Side-chain replacements in a minibinder against an archaeal HTH-type transcriptional regulator

The starting design is an 80-residue minibinder of three helices. It lays its first and third helices against a largely helical surface of the target, an HTH-type transcriptional regulator from Archaea. All structures and binding outcomes described here come from computation, not measurement.

Target sequence: MLLMDKKSEFIELVERVLVRWNYTHTDGKVYAVLLLSEKPLTINEIVVQTGLSRSAVSTSLSKLSKDYLVTYTKTGKKKLFRALPNFLILFMKQPYEHLEKEIKPLRRIVEKLSRKNKKFRHLLKDLKRLENLLERILNELAEYSMQRDVPIKSLASS

Starting design: SSDLFFNMMLDGIEDFFEWLLEKADDPEDKALLEEAIKTVKEMKKNLGSKIDVDAIPNFFMKTLVKLVEMREKREKEEKQ

Here is the predicted structure of the unmutated complex.
């Protein structure tokens, strides 16, 4: 078991932040370890440092990579993973999931209800507007993320 | 140590707002973004003492929602 120190406190804080944005505790621990690392890490090194199973680490790395929080390079047969220091991507995940898994399905249901009951038409209008707002915000974040040659300062060497 | 994590977060937000400001055409959008950047800088200055964990993401989303709403209002006024 790891001793409590400043690195452990950092990992726990990152875990809580990522869970608030609909990641798992495992995702947060993997991401935090990579943020703290001075060098890119292999899966085995992440397993050792997190104490998680290899399959859990692999699943988290795949998810974090798909969300542009982690990237890797290949050296021979090994993948070397590193955290991407752009926390704006975390803000994309929550509104994206909210839009796709909550707002759009609710709007579809309310659309059907509003055909039979006029009292739902105001709600439908509000949901369509919220859907459009979130889509426009996500488009700006996605464009920025694609053009992120703009550096941000690394935390890993404080 | 929590200060370092939130400073990275605020740096990212500041960079994004500056990127939006460079693209902005409308004076109202520029004014909103300039005020937001000033607020980010104040948050970084005060990290050791006062920032609620939720304040940063709430501020970020409120700023973006307001920006989008202002743009939508102008677009509606320009269309038939």
């Amino acid at each position: 078991m790891l001793l409590m120190d400043k690195k452990s406190e950092f990992i726990e804080l990152v875990e809580r932040v990522l869970v608030r944005w609909n990641y798992t505790h495992t995702d947060g621990k993997v991401y935090a370890v990579l943020l703290l690392s001075e060098k890119p890490l292999t899966i085995n090194e992440i397993v050792v440092q997190t104490g998680l199973s290899r399959s859990a680490v692999s699943t988290s790395l795949s998810k974090l990579s798909k969300d542009y929080l982690v990237t890797y390079t290949k050296t021979g047969k090994k993948k070397l993973f590193r955290a991407l220091p752009n926390f704006l991507i975390l803000f994309m995940k929550q509104p994206y999931e909210h839009l796709e898994k909550e707002i759009k399905p609710l709007r579809r249901i309310v659309e059907k209800l509003s055909r039979k009951n006029k009292k739902f038409r105001h709600l439908l209008k509000d949901l369509k507007r919220l859907e459009n707002l979130l889509e426009r915000i996500l488009n700006e974040l996605a464009e920025y993320s694609m053009q992120r040659d703009v550096p941000i300062k690394s935390l890993a060497s404080s | 140590s929590s200060d370092l994590f939130f400073n990275m977060m605020l740096d990212g937000i500041e960079d994004f707002f500056e990127w939006l400001l460079e693209k902005a055409d409308d004076p109202e959008d520029k004014a909103l973004l300039e005020e937001a950047i000033k607020t980010v800088k104040e948050m970084k200055k005060n990290l050791g003492s006062k920032i609620d964990v939720d304040a940063i993401p709430n501020f970020f989303m409120k700023t973006l929602v307001k920006l989008v709403e202002m743009r939508e209002k102008r677009e509606k006024e320009e269309k038939q």

Binder helix 1 runs from target F10 and V17, past F87 and F91, to Y144. Helix 3 crosses from target R20 and F91 toward L133 and R136. Each trial alters the working design, meaning the best design so far, and is compared with it.

Trial 1 combines M to L at position 61 with E to K at position 69, both in helix 3. Binder M61 rests against target I137, while E69 only grazes target L133. The prediction is that the pair weakens binding, and it is dropped. Neither new residue holds a steady contact, although binder V65 now meets target L133. The shorter leucine may fail to reach target I137, but its effect cannot be separated from the charge reversal.

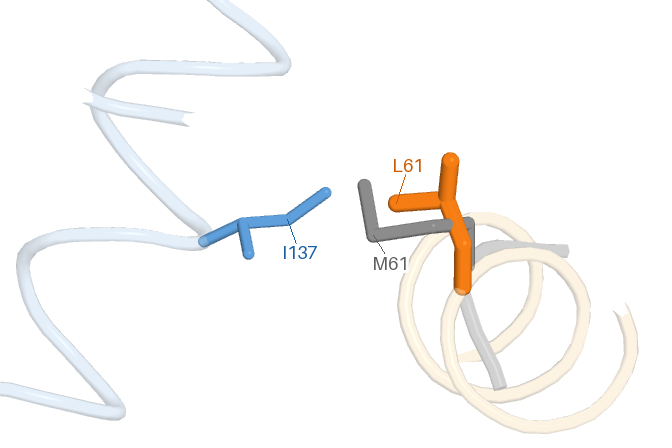
M to L at position 61 beside target I137, with the old side chain gray, the new one orange and the target blue. Only one of the repeated predictions is pictured each time, with dashes for its possible hydrogen bonds; the text goes by what most predictions agree on, which may be fewer bonds.

Trial 2 changes M to F at position 9 in helix 1, where methionine lies against target V17, F87 and F91. Were the binder to take on this replacement, predicted binding would hardly change, so methionine stays. The ring keeps both aromatic partners but not target V17, and binder I13 loses touch with target F91. Any benefit of aromatic packing may be offset by these losses.

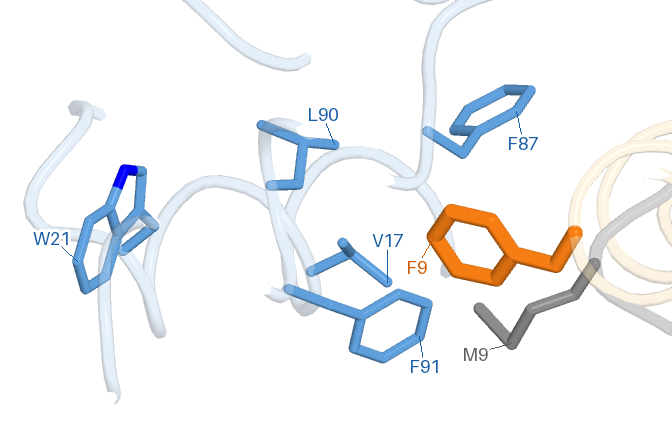
M to F at position 9, with target V17, W21, F87, L90 and F91.

Trial 3 changes I to F at position 13, a helix 1 site touching target F91. Relative to the working design, this is likely to be neutral for predicted binding, and it is not adopted. Phenylalanine reaches target L88 as well as F91, which suggests that extra contact here brings no benefit in itself.

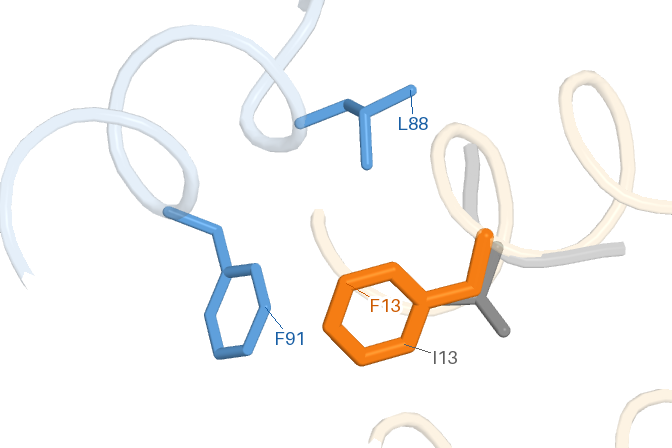
I to F at position 13, with target L88 and F91.

Trial 4 changes K to L at position 23, where the helix 1 lysine forms salt bridges with target E140 and E143. Carrying leucine, the binder is expected to attach less firmly, so lysine is retained. Leucine finds no lasting partner, and new contacts from binder S2 to target L13 and binder V65 to target L133 do not compensate. The probable cause is the loss of a positive charge facing an acidic patch.

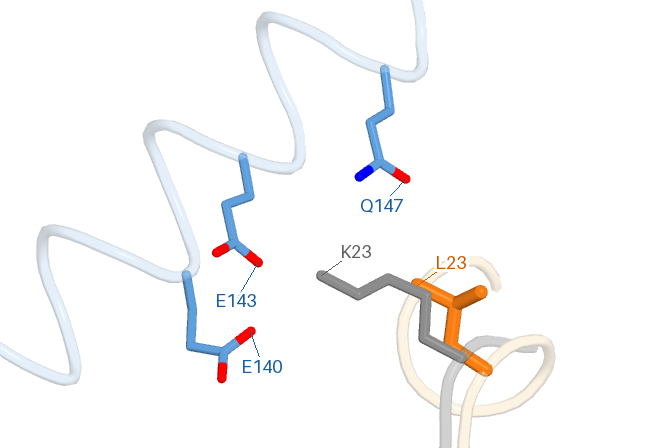
K to L at position 23, with target E140, E143 and Q147.

Trial 5 changes R to E at position 71 in helix 3, where arginine pairs with target E140. This replacement is expected to lower affinity and is set aside. Glutamate forms a salt bridge with target R136 instead. That appears a poor exchange, perhaps because binder E72 and E75 already engage that arginine, while target E140 loses a counter-charge.

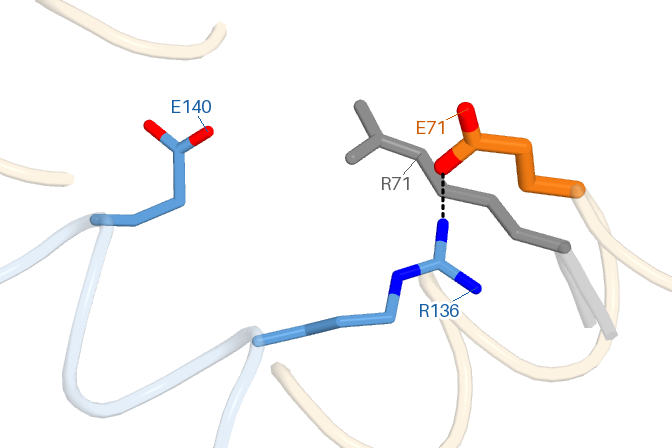
R to E at position 71, with target R136 and E140.

Trial 6 pairs D to E at position 11 with F to W at position 16, both in helix 1. Binder D11 brushes target I152 and K153, and F16 nestles among target L88, E140, L141 and Y144. Introduced into the working design, the pair produces a large loss in computed binding and is discarded. No reliable placement of the binder emerges, so new contacts cannot be described. Tryptophan may be too bulky for its site, though neither replacement is tested alone.

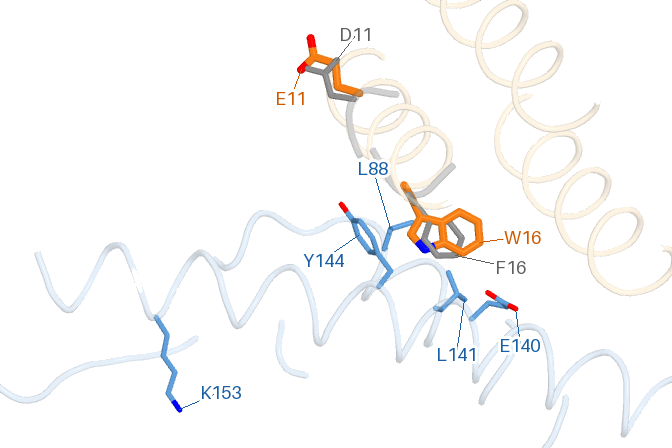
F to W at position 16 and D to E at position 11, with target L88, E140, L141, Y144 and K153.

Trial 7 changes V to I at position 68, where helix 3 leans on target L133 and R136. The prediction is that binding stays about the same, and valine remains. Isoleucine touches the same residues, and far away binder S2 meets target L13. The site seems to accommodate an added methyl group without rewarding it.

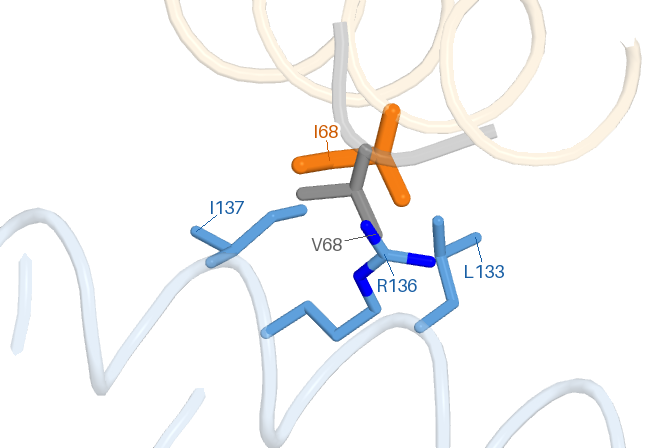
V to I at position 68, with target L133, R136 and I137.

Trial 8 changes E to D at position 72 in helix 3. The glutamate hydrogen-bonds to target N132 and lies along target R136, forming a salt bridge with it. With aspartate, the modelled result would be essentially no change in binding, so glutamate stays. The shorter acid keeps only the salt bridge, while binder V65 picks up target L133. Preserving the charge pair may be sufficient here.

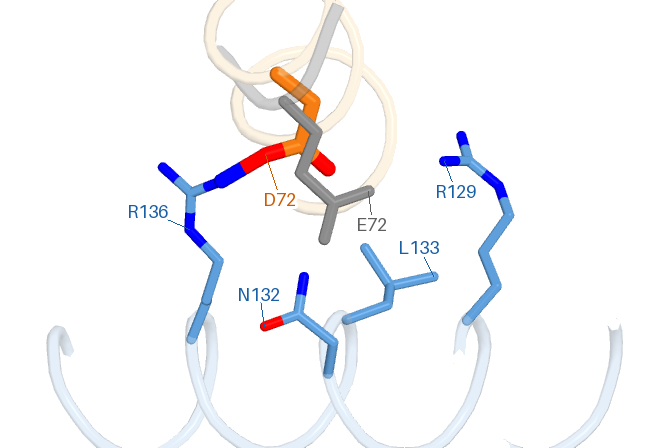
E to D at position 72, with target R129, N132, L133 and R136.

Trial 9 changes S to D at position 2, at the start of helix 1, where serine has no consistent target partner. The replacement is predicted to be roughly neutral for binding and is not carried forward. Aspartate sits near the like charge of target E9. Repulsion may be weak at an exposed helix end, or balanced by the stability that aspartate often lends to a helix's first turn.

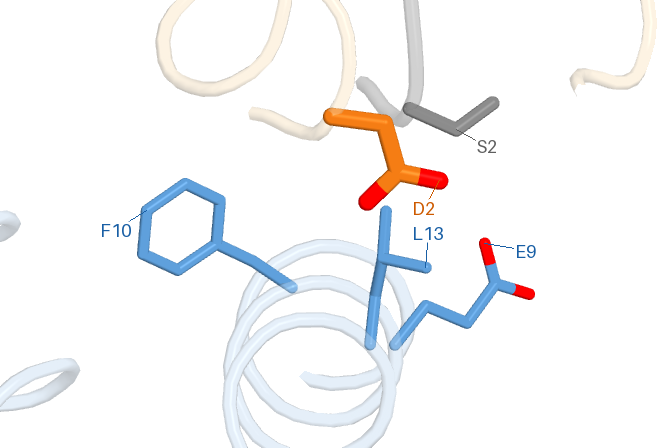
S to D at position 2, with target E9, F10 and L13.

Trial 10 changes F to W at position 60 in helix 3, where the ring presses on target L88 and F91. Carrying tryptophan, the binder is predicted to hold the target less firmly, and phenylalanine is kept. The larger ring retains target F91 but trades L88 for L141, and binder M61 comes away from target I137. The added bulk plausibly disturbs the neighboring packing.

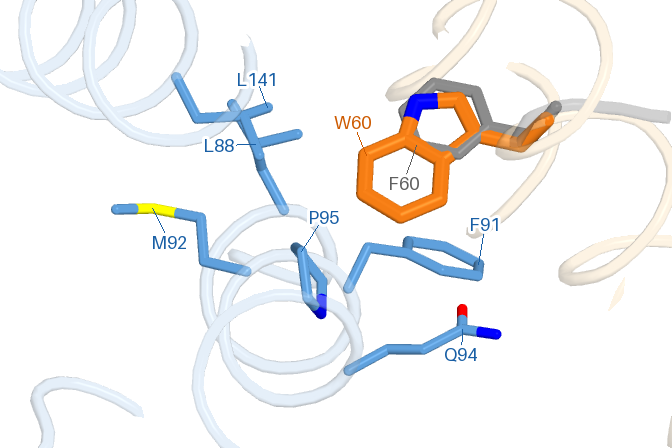
F to W at position 60, with target L88, F91, M92 and L141.

Trial 11 changes I to V at position 13, where isoleucine contacts target F91. This replacement is expected to raise affinity, and it enters the working design. Valine touches the same target residue, so the contacts do not explain the gain. Since the larger phenylalanine is neutral here, no simple rule about size follows either.

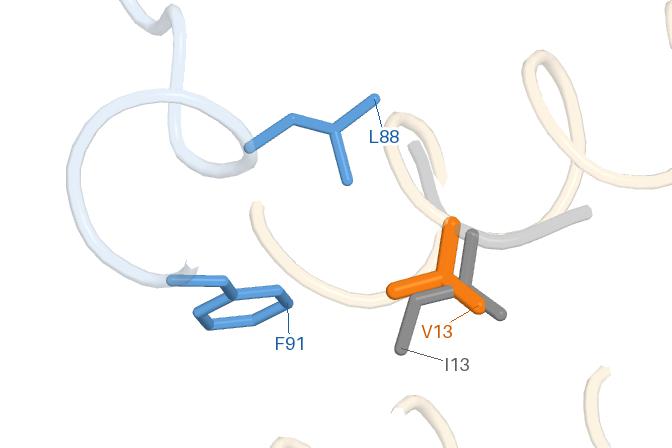
I to V at position 13, with target L88 and F91.

Trial 12 combines F to A at position 5 with W to L at position 19, toward opposite ends of helix 1. Binder F5 sits among target F10, L13, V14, V17 and F87. Binder W19 lies against target E143, Y144, Q147 and R148, and hydrogen-bonds to Q147. Together the replacements produce a large loss in predicted binding and are rejected. The binder no longer has a dependable modelled position. Shrinking both aromatic side chains probably loosens the helix, but the share due to each is unknown.

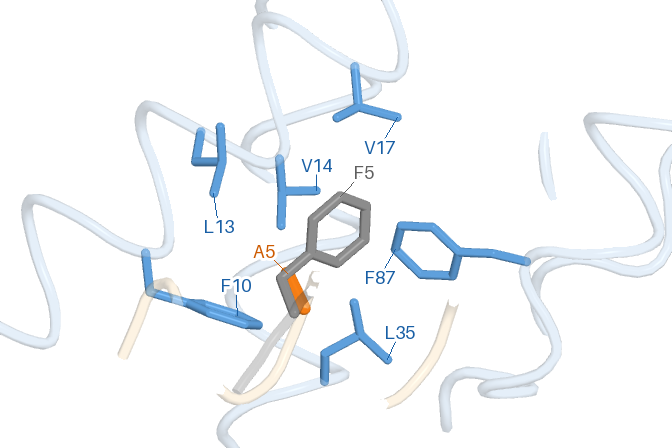
F to A at position 5, with target F10, L13, V14, V17, L35 and F87.

Trial 13 changes P to Q at position 57, early in helix 3, where proline touches target W21 and F91. The prediction is that this strengthens binding, and Q57 joins V13 in the working design. Glutamine still lies against target F91 and adds a hydrogen bond to its backbone, while binder V53 takes up the contact with target W21. The gain may come from that bond, which proline cannot donate, or from a more regular helix.

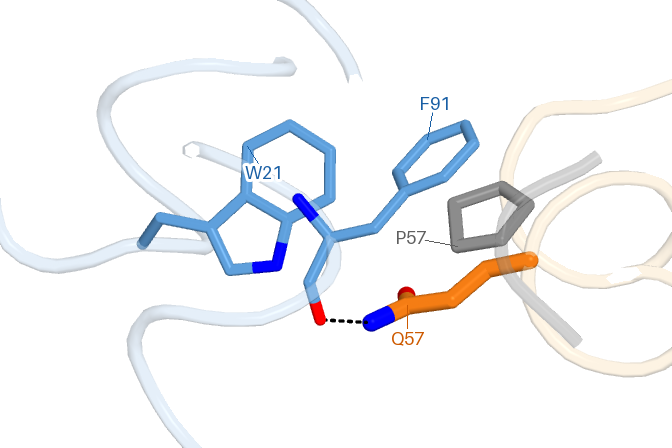
P to Q at position 57, with target W21 and F91.

Trial 14 changes A to G at position 36 in helix 2, where alanine makes no sustained contact with the target. Were the binder to take on glycine, the computed result would be a loss of binding, so alanine stays. Glycine has no target partner either, leaving the contacts uninformative. Its flexibility may destabilize the helix that supports the two binding helices.

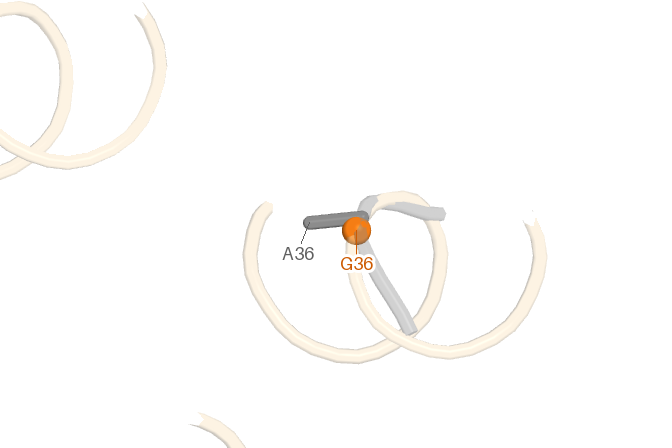
A to G at position 36, with no target residue near enough to be drawn.

Trial 15 pairs F to I at position 16 with F to L at position 60. Binder F16 contacts target L88, E140, L141 and Y144, and F60 at this stage contacts target L88, F91 and M92. The pair is predicted to be strongly detrimental to binding and is not kept. Isoleucine loses target E140, and leucine retains only target F91. Packing shifts elsewhere too: binder M61 moves from target M92 to I137, for example, and binder V53 leaves target V17. The smaller side chains probably underfill the center of the interface, although neither can be blamed individually.

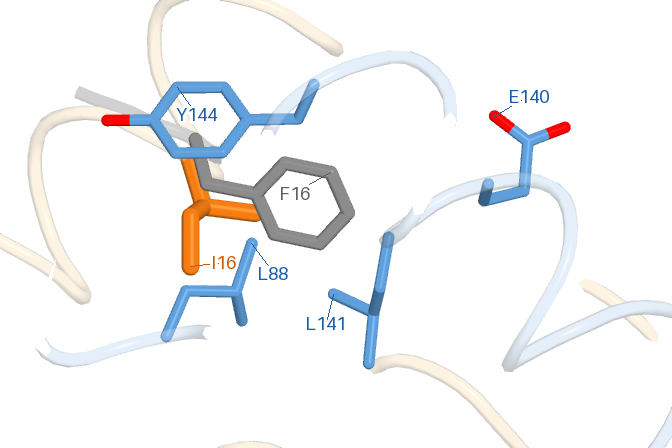
F to I at position 16, with target L88, E140, L141 and Y144.

Trial 16 combines G to N at position 12 in helix 1 with V to T at position 65 in helix 3. Binder G12 scarcely reaches target L88 and Y144, and V65 rests on target L133. Carrying both replacements, the binder is expected to attach more firmly, and both are adopted. Asparagine fits against target F87 and L88, hydrogen-bonding to their backbone and to target Y144. Threonine keeps the contact with target L133, while binder E72 loses a salt bridge to target R129. The asparagine's bonds offer a plausible explanation, but the gain can be assigned only to the pair.

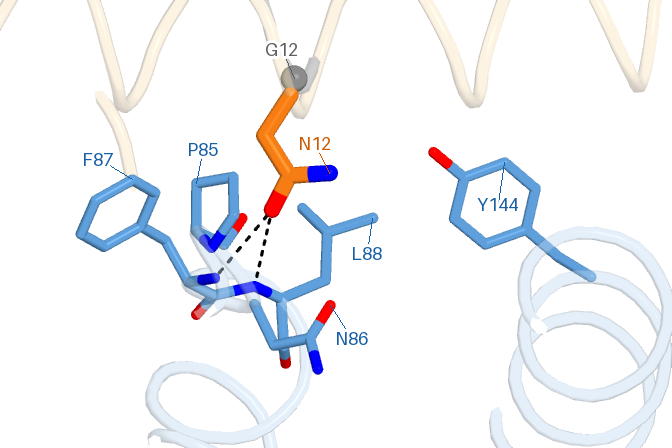
G to N at position 12, with target P85, N86, F87, L88 and Y144.

The best design overall carries G to N at position 12, I to V at position 13, P to Q at position 57 and V to T at position 65. Its predicted binding is far better than that of the starting design, and its interface is modelled with confidence.

Final design: SSDLFFNMMLDNVEDFFEWLLEKADDPEDKALLEEAIKTVKEMKKNLGSKIDVDAIQNFFMKTLTKLVEMREKREKEEKQ

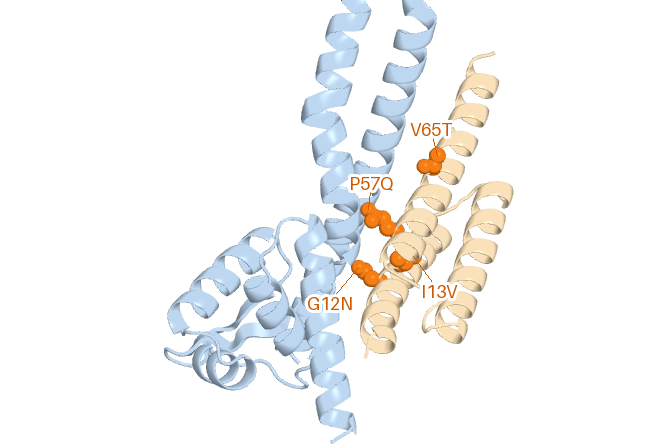
The whole final complex, with the target pale blue, the binder pale orange and side chains that differ from the start as orange spheres.

Against this target, the predictions favor a hydrophobic binding face built on aromatic residues. Binder F5 occupies the patch around target F10 and F87, binder F16 and F60 both meet target L88, and binder W19 covers target Y144. Tryptophan is disfavored at position 60, while the evidence against other size changes at these sites comes from paired replacements. Beside this core, the favored design places amide side chains at positions 12 and 57, where they can bond to the target backbone at F87, L88 and F91, with N12 supported only in company with T65. Valine is preferred at position 13, for reasons that remain unclear.

At the rim, the predictions favor positive side chains at binder positions 23 and 71, facing the acidic patch around target E140. Positions 2, 9, 68 and 72 tolerate the replacements tried without benefiting. The changes to avoid are removing or reversing those positive charges, shrinking the aromatic anchors in pairs, crowding the central phenylalanine sites, and placing glycine at position 36 in the supporting helix.